Researcher: A glutamate on one strand of the target, a DUF6299 domain-containing protein, lies where both chains of this antibody Fv meet it.

The target sequence is: MRVSTRRLTVTALSALAAATAFTAPADARSHENSISVQEVGHISEDGHVTLYGTYACAPSSPRGVQIQLTLAQDATRLGFGGEEAVCDGREHDWSASASLELVDVHPGAAGAQARLQAASLNSGFGVRVSYLAQAERDIVLEEKHR

The starting Fv is: VH: QVQLQESGPGLVKPSETLSLTCTVSGFSVSLYDLHWVRQAPGKGLEWLGVIFASGKTKYNTPFTSRLTISVDTSKNQFSLKLSSVTAADTAVYYCARSIWTSPRHWGQGTLVTVSS VL: EIVLTQSPDFQSVTPKEKVTITCRASQSVDDYLHWYQQKPDQSPKLLIKHATELVSGIPSRFSGSGSGTDFTLTINSLEAEDAATYYCQQSLNYPWTFGQGTKLEIK

Here is the predicted structure of the unmutated complex.
Amino acid sequence: MRVSTRRLTVTALSALAAATAFTAPADARSHENSISVQEVGHISEDGHVTLYGTYACAPSSPRGVQIQLTLAQDATRLGFGGEEAVCDGREHDWSASASLELVDVHPGAAGAQARLQAASLNSGFGVRVSYLAQAERDIVLEEKHR
Amino acid sequence: QVQLQESGPGLVKPSETLSLTCTVSGFSVSLYDLHWVRQAPGKGLEWLGVIFASGKTKYNTPFTSRLTISVDTSKNQFSLKLSSVTAADTAVYYCARSIWTSPRHWGQGTLVTVSS
Amino acid sequence: EIVLTQSPDFQSVTPKEKVTITCRASQSVDDYLHWYQQKPDQSPKLLIKHATELVSGIPSRFSGSGSGTDFTLTINSLEAEDAATYYCQQSLNYPWTFGQGTKLEIK
């Protein structure tokens, strides 16, 4: 498990408030691809983990850009996501959930990676995966009750 | 400022236990994945093991019977003990902290020589 | 255990040339492949994480590419200070493993 001293301080100060306090990117960045991960993720009573964040990608982006997540805790690595991004140059919220039925993930410190990625065909040489943006963050998983 | 510093005896006799301490500053040992890596003279890097923030450990296969990694939160330190050493354990030993899945912050390394 | 094999083991190079170092994994590591630089008597320094992501503070002449089993570290316009040993490392599976290293020397 990885948690930065700075991230823990933000978590202790209520990561929800810190996450909501960040401003949107300036207009000069309307053509930049970006993705972020919120400091606090949730584990539901029915055994699902949910992560949250924001993204933006340019209208000139390839078709089928997806949001791909990886959650790391201890030795566990859990890949999920796959929602198609809306690439219109504007910032959008994302959230993604995965079942914890077959993985050992628990409340506490964890690591998350989010990627905007697309697959394209090279001139008959197979499939290329390209990353339009990615971010890694130390996060905290909290139990969420209704 | 994140810093890690290895310390311990530079000379250890065969069959004894090699014991090293990593003292850290700028973060709490209880909140990170903490690694030991070694490098025999003139050789490549060898990952020894990790202690996760949860307190769980993973050790490289050749070391599972000889290696212990532990944390002392009151001193903000973590340690390595390697029992029954031989000359093959002569190496520079590094402690490291990982950012998500790869170590970025490393100590300066300390040479341990196993010799009679 | 995932074995990482680097090529070449050694390369003597001229400043300003393009240098390419490869790393091949014995099974897919997706993009959990990282590159380190180590100069004599120094600890390893992370250059590239996740196959292609340049670490903050590392000169832009360094770049990484690849996924799955075949990875490349490229140094465009080599500087004299780039003489070092370079290692790839995978973090997909425990135990974590390093390649055997590639030593670059200046001609």
């Amino acid at each position: 498990m990885r948690v930065s001293t700075r991230r823990l301080t933000v978590t202790a100060l209520s990561a929800l408030a810190a996450a909501t306090a960040f401003t949107a990117p300036a207009d000069a960045r309307s053509h930049e691809n970006s993705i972020s991960v919120q400091e606090v993720g949730h584990i539901s009573e029915d055994g699902h983990v949910t992560l949250y964040g924001t993204y933006a990608c340019a209208p000139s982006s390839p078709r089928g850009v997806q949001i791909q997540l990886t959650l790391a805790q201890d030795a566990t690595r859990l890949g999920f996501g796959g929602e198609e991004a809306v690439c219109d140059g504007r910032e959008h919220d994302w959230s993604a959930s995965a079942s914890l039925e077959l993985v050992d993930v628990h409340p506490g410190a964890a690591g998350a990676q989010a990627r905007l990625q697309a697959a394209s065909l090279n001139s008959g040489f197979g499939v290329r995966v390209s990353y339009l943006a990615q971010a890694e963050r130390d996060i905290v998983l909290e139990e969420k009750h209704r | 400022q994140v810093q890690l510093q290895e310390s311990g005896p530079g000379l250890v006799k065969p069959s004894e236990t090699l014991s090293l301490t990593c003292t850290v500053s700028g973060f709490s040992v209880s909140l990170y994945d903490l690694h030991w890596v070694r490098q025999a003279p003139g050789k490549g890097l060898e990952w020894l093991g990790v202690i996760f923030a949860s307190g769980k450990t993973k050790y490289n296969t050749p070391f599972t019977s000889r290696l212990t990694i532990s944390v002392d939160t009151s001193k903000n330190q973590f340690s390595l003990k390697l029992s029954s050493v031989t000359a093959a354990d002569t190496a520079v030993y590094y402690c490291a902290r990982s950012i998500w899945t790869s170590p970025r912050h490393w100590g300066q390394g300390t040479l341990v020589t196993v010799s009679s | 255990e995932i074995v990482l094999t680097q090529s070449p083991d050694f390369q003597s190079v001229t400043p300003k040339e393009k240098v390419t170092i490869t790393c091949r994994a014995s099974q897919s590591v997706d993009d959990y492949l990282h590159w380190y630089q180590q100069k004599p008597d120094q600890s390893p320094k992370l250059l590239i994480k996740h196959a292609t992501e340049l670490v903050s503070g590392i000169p832009s002449r360094f770049s990484g590419s690849g996924s799955g089993t075949d990875f490349t570290l490229t140094i465009n316009s080599l500087e004299a200070e780039d003489a070092a040993t370079y290692y790839c490392q995978q973090s997909l599976n425990y135990p974590w493993t390093f390649g055997q290293g590639t030593k670059l020397e200046i001609k």

How do they fit together?

Modeller: The structures and all shifts in binding here come from computation, not measurement. Numbering runs sequentially along each chain; H: marks the heavy chain, L: the light, and target residues have no prefix. That glutamate, Glu136, forms a salt bridge with L:Lys49, hydrogen-bonds to L:His50 and lies against H:Trp100. Elsewhere, H:Lys56 pairs with Asp74 and Asp104, and L:Asp31 with Arg115.

Researcher: What happens with H:glycine 26 to aspartate plus H:serine 54 to aspartate?

Modeller: H:Gly26 in CDR-H1 has no consistent contact, while H:Ser54 in CDR-H2 hydrogen-bonds to Asp74. The variant is predicted to bind far more weakly than the start, which remains the current lead. No reliable pose emerges. A carboxylate beside Asp74 probably repels it, though the two mutations cannot be separated.

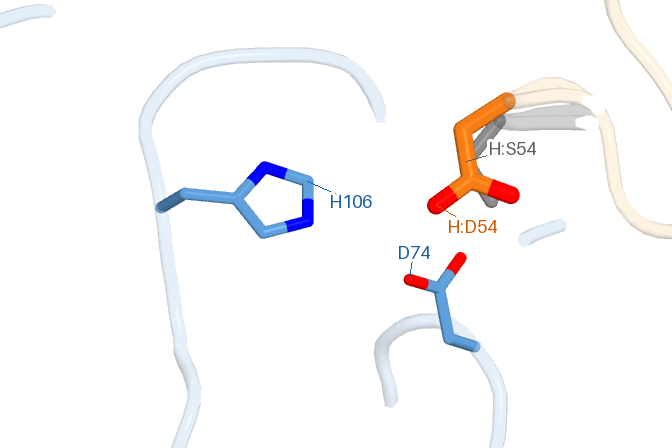
H:serine 54 to aspartate, overlaid on the starting pose near Asp74 and His106, with the old side chain gray, the new one orange and target residues blue. The close-ups each come from a single predicted structure, whose polar contacts are dashed; the discussion ignores those that don't recur across predictions.

Researcher: And H:tryptophan 100 to phenylalanine with H:threonine 101 to tyrosine?

Modeller: Both are in CDR-H3. H:Trp100 covers Ala72, Gly111, Ala112, Gln113 and Glu136, and H:Thr101 grazes Arg77. This variant is predicted to bind more tightly and becomes the current lead. H:Phe100 covers the same patch, and H:Tyr101 rests against Arg77. The pose shifts, and L:Glu53 loses both its hydrogen bond to Gln134 and its unfavorable closeness to Glu136. Either new ring might improve the fit, so neither gets sole credit.

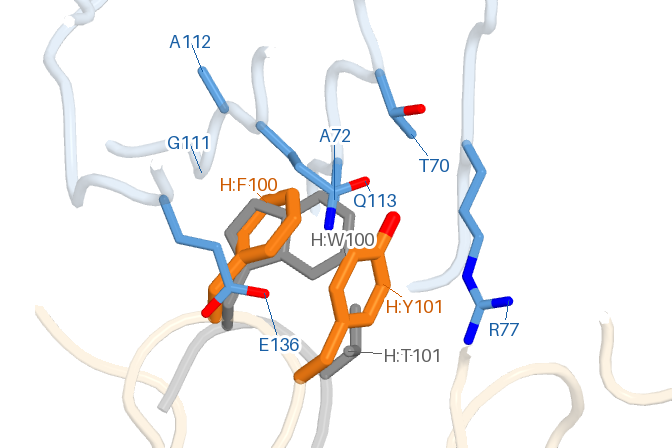
H:tryptophan 100 to phenylalanine and H:threonine 101 to tyrosine, with Ala72, Arg77, Gly111, Gln113 and Glu136.

Researcher: What about H:phenylalanine 52 to lysine?

Modeller: H:Phe52, in CDR-H2, lies against the loop residues Asp74 and Ala75. With lysine, the Fv is predicted to bind much more weakly than the current lead and cannot be placed with confidence. A possible charge pair with Asp74 apparently cannot replace the ring's packing.

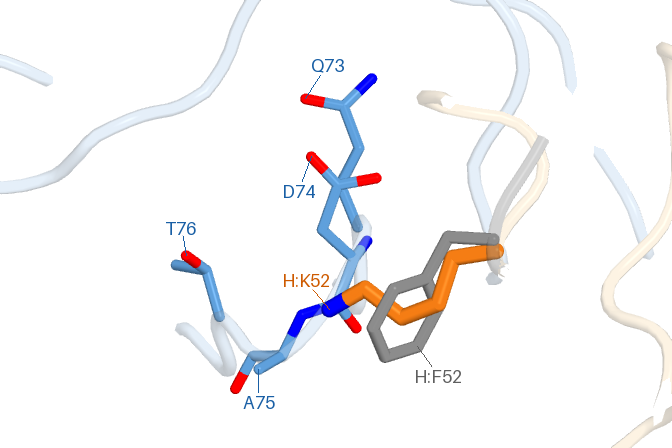
H:phenylalanine 52 to lysine, overlaid on the current lead's pose beside Asp74 and Ala75.

Researcher: How does H:phenylalanine 52 to leucine fare?

Modeller: It replaces the ring on Asp74 and Ala75 with a branched hydrophobic group. The result is predicted to bind far more weakly, and its pose is uncertain. Hydrophobicity alone seems insufficient; the loop may need a broad, flat face.

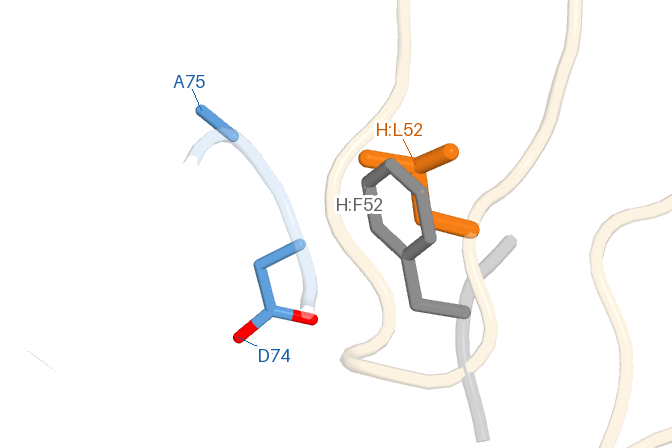
H:phenylalanine 52 to leucine, beside Asp74 and Ala75.

Researcher: And H:phenylalanine 100 to tyrosine?

Modeller: That adds a hydroxyl to the ring covering the strand patch around Ala72 and Gly111. Against the current lead, it is predicted to bind much more weakly, with no dependable pose. Since the larger tryptophan fits here, I suspect the cost of burying a hydroxyl at the ring's tip rather than overall bulk.

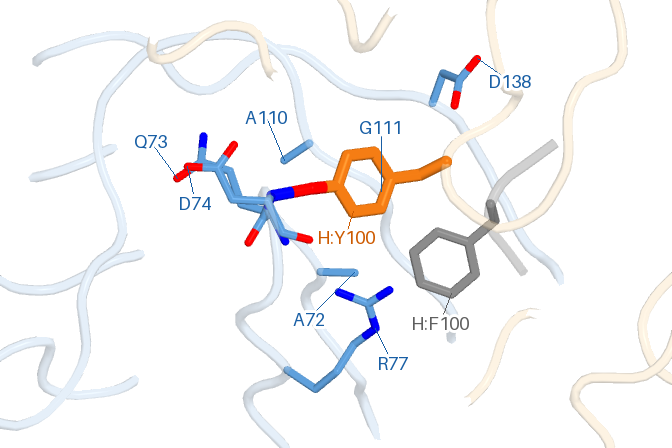
H:phenylalanine 100 to tyrosine, with Ala72, Arg77, Gly111 and Asp138.

Researcher: What does L:tyrosine 94 to lysine do?

Modeller: L:Tyr94 in CDR-L3 leans on Ala75. The lysine variant is predicted to bind far more weakly, and its placement is unresolved. A flexible, charged side chain is probably a poor cover for alanine's methyl group.

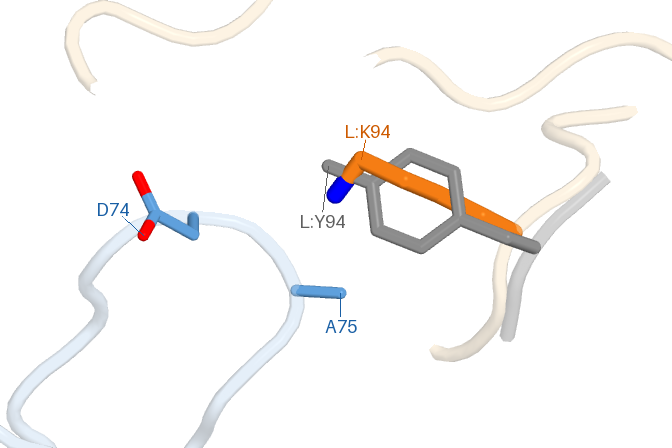
L:tyrosine 94 to lysine, overlaid on the current lead's pose near Asp74 and Ala75.

Researcher: What about H:phenylalanine 52 to asparagine?

Modeller: A small amide replaces the ring against Asp74 and Ala75, and the Fv is predicted to bind much more weakly. There is no trustworthy pose to inspect, but lost aromatic packing is again the likely cause.

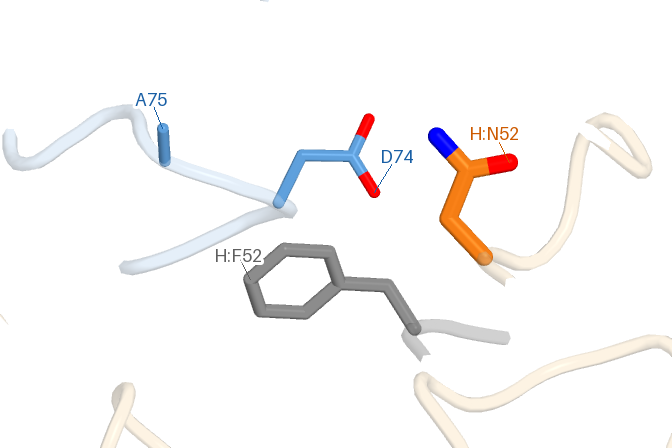
H:phenylalanine 52 to asparagine, beside Asp74 and Ala75.

Researcher: And L:histidine 50 to arginine together with L:leucine 92 to proline?

Modeller: L:His50 in CDR-L2 hydrogen-bonds to Gln113 and Glu136 and presses against the latter. The backbone of L:Leu92 in CDR-L3 hydrogen-bonds to Arg77. Carrying both mutations, the Fv is predicted to bind far more weakly, without a settled pose. Arginine may be too long, or proline may distort the loop; either could be responsible.

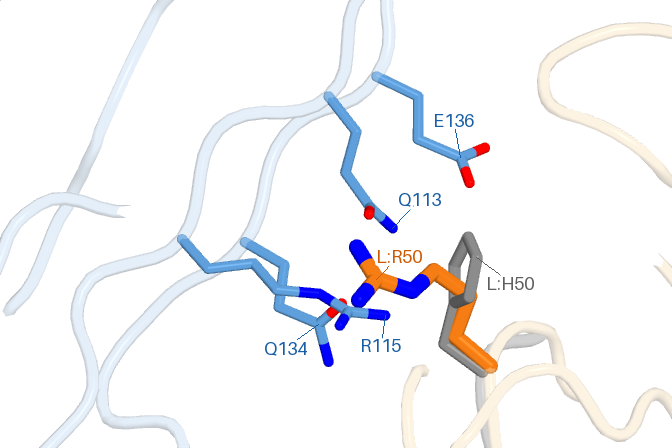
L:histidine 50 to arginine, overlaid on the current lead's pose near Gln113, Arg115 and Glu136.

Researcher: How about H:phenylalanine 100 to asparagine with L:leucine 92 to tyrosine?

Modeller: These alter the ring on the strand patch and the residue whose backbone holds Arg77. This variant is predicted to bind much more weakly, and no clear arrangement emerges. Asparagine plausibly leaves the patch poorly covered, although L:Tyr92 may contribute.

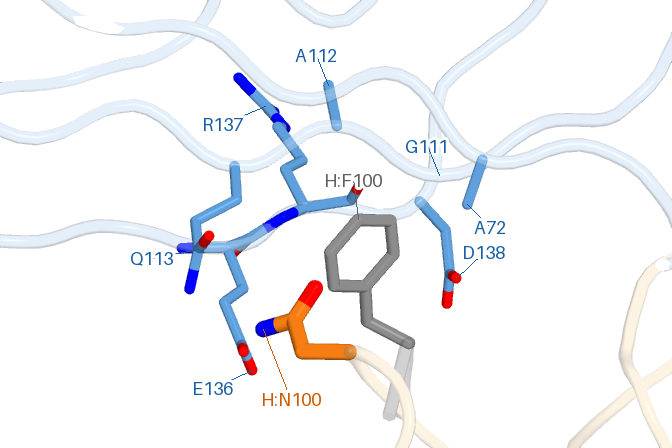
H:phenylalanine 100 to asparagine, overlaid on the current lead's pose near Ala72, Gly111 and Glu136.

Researcher: What happens with L:glutamate 53 to valine?

Modeller: In the current lead, L:Glu53 in CDR-L2 only brushes Gln134. With valine, the Fv is predicted to bind more tightly, so the mutation is carried forward. L:Val53 sits against Gln134, while H:Tyr101 gains contact with Ala72 and L:Tyr32 with Arg77. A compact nonpolar group likely suits this spot better than a carboxylate with no partner on the target.

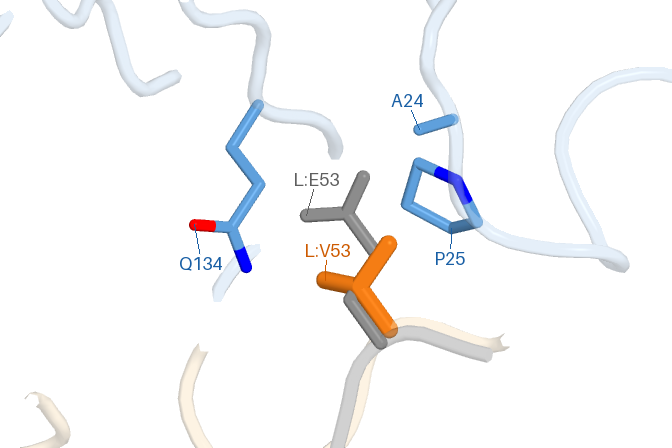
L:glutamate 53 to valine, with Ala24, Pro25 and Gln134.

Researcher: And L:tyrosine 94 to leucine?

Modeller: That replaces the ring on Ala75. The variant is predicted to bind more weakly than the current lead. L:Leu94 scarcely reaches Ala75, suggesting that the position needs the ring's reach as well as its nonpolar surface.

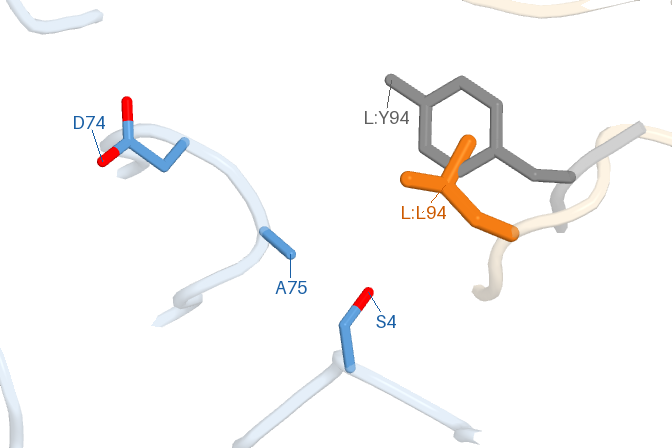
L:tyrosine 94 to leucine, near Asp74 and Ala75.

Researcher: What does H:tyrosine 32 to histidine do?

Modeller: H:Tyr32 in CDR-H1 rests against Asp138. The histidine variant is predicted to bind far more tightly and takes over as the current lead. H:His32 keeps that contact and adds a hydrogen bond to Asp138. H:Arg97 gains a salt bridge to the same aspartate, and H:Ile99 meets Arg137, though hydrogen bonds from L:His50 to Glu136 and from the L:Ser91 backbone to Arg77 disappear. The smaller polar ring probably lets the heavy chain settle around Asp138.

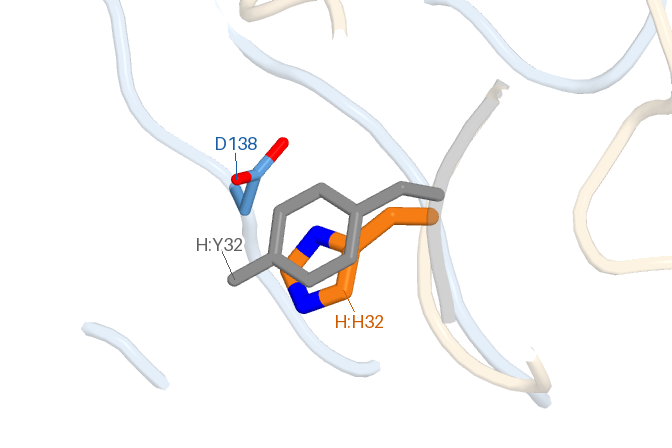
H:tyrosine 32 to histidine, beside Asp138.

Researcher: How does H:phenylalanine 52 to arginine fare?

Modeller: The ring on Asp74 and Ala75 gives way to a long, positive side chain. This Fv is predicted to bind far more weakly, with its pose in doubt. Even arginine's flat tip seems no substitute for the phenyl ring.

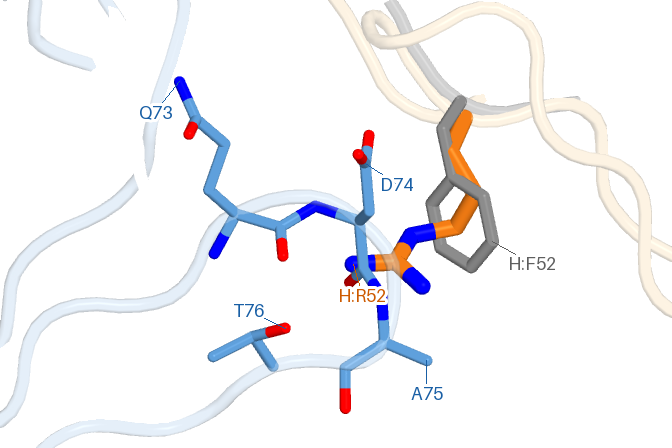
H:phenylalanine 52 to arginine, overlaid on the current lead's pose beside Asp74 and Ala75.

Researcher: And H:histidine 32 to tryptophan?

Modeller: H:His32 both touches and hydrogen-bonds to Asp138. With tryptophan, the variant is predicted to bind much more weakly. H:Trp32 still lies against Asp138 but lacks the hydrogen bond, perhaps because the bulkier ring cannot aim its donor at the carboxylate.

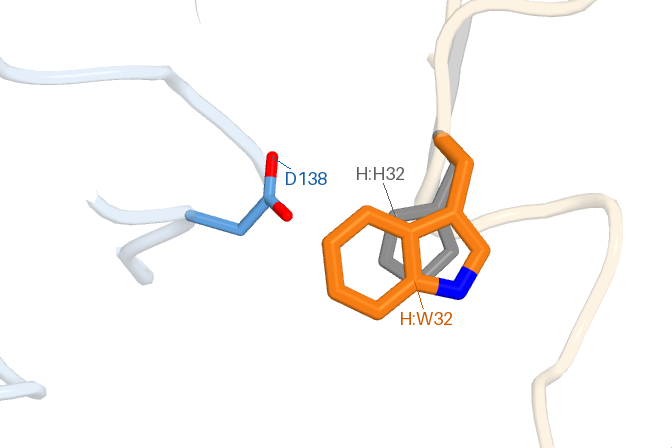
H:histidine 32 to tryptophan, beside Asp138.

Researcher: Which design ranks highest overall?

Modeller: The one with H:His32, H:Phe100, H:Tyr101 and L:Val53. It is predicted to bind far more tightly than the start, with a confidently modelled interface.

Its sequence is: VH: QVQLQESGPGLVKPSETLSLTCTVSGFSVSLHDLHWVRQAPGKGLEWLGVIFASGKTKYNTPFTSRLTISVDTSKNQFSLKLSSVTAADTAVYYCARSIFYSPRHWGQGTLVTVSS VL: EIVLTQSPDFQSVTPKEKVTITCRASQSVDDYLHWYQQKPDQSPKLLIKHATVLVSGIPSRFSGSGSGTDFTLTINSLEAEDAATYYCQQSLNYPWTFGQGTKLEIK

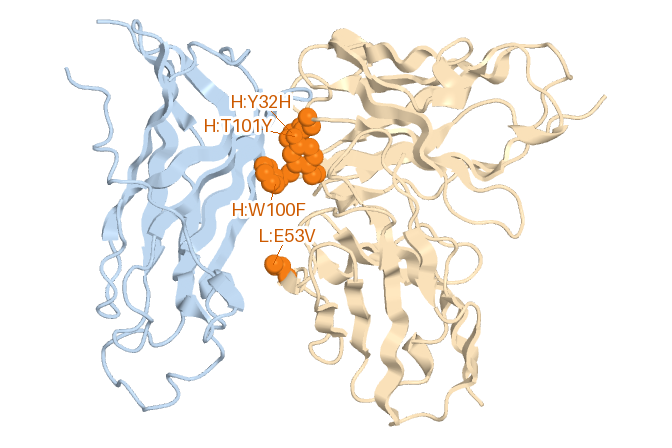
The whole final complex, with the target pale blue, the binder pale orange and side chains that differ from the start as orange spheres.

Researcher: So what does this target want from a binder?

Modeller: The predictions favor aromatic rings on its small residues: H:Phe52 and L:Tyr94 at the Ala75 loop, and H:Phe100 on the patch around Gly111, accompanied by H:Tyr101 against Arg77. They favor a compact hydrogen-bonding ring, H:His32, at Asp138 and a small nonpolar group, L:Val53, at Gln134. Salt bridges from H:Lys56, H:Arg97, L:Lys49 and L:Asp31 surround that packing.

They disfavor trading those rings for charged or smaller nonaromatic side chains, adding a hydroxyl to H:Phe100, or enlarging H:His32. Keeping H:Ser54, L:His50 and L:Leu92 also looks prudent, though that evidence comes only from paired mutations.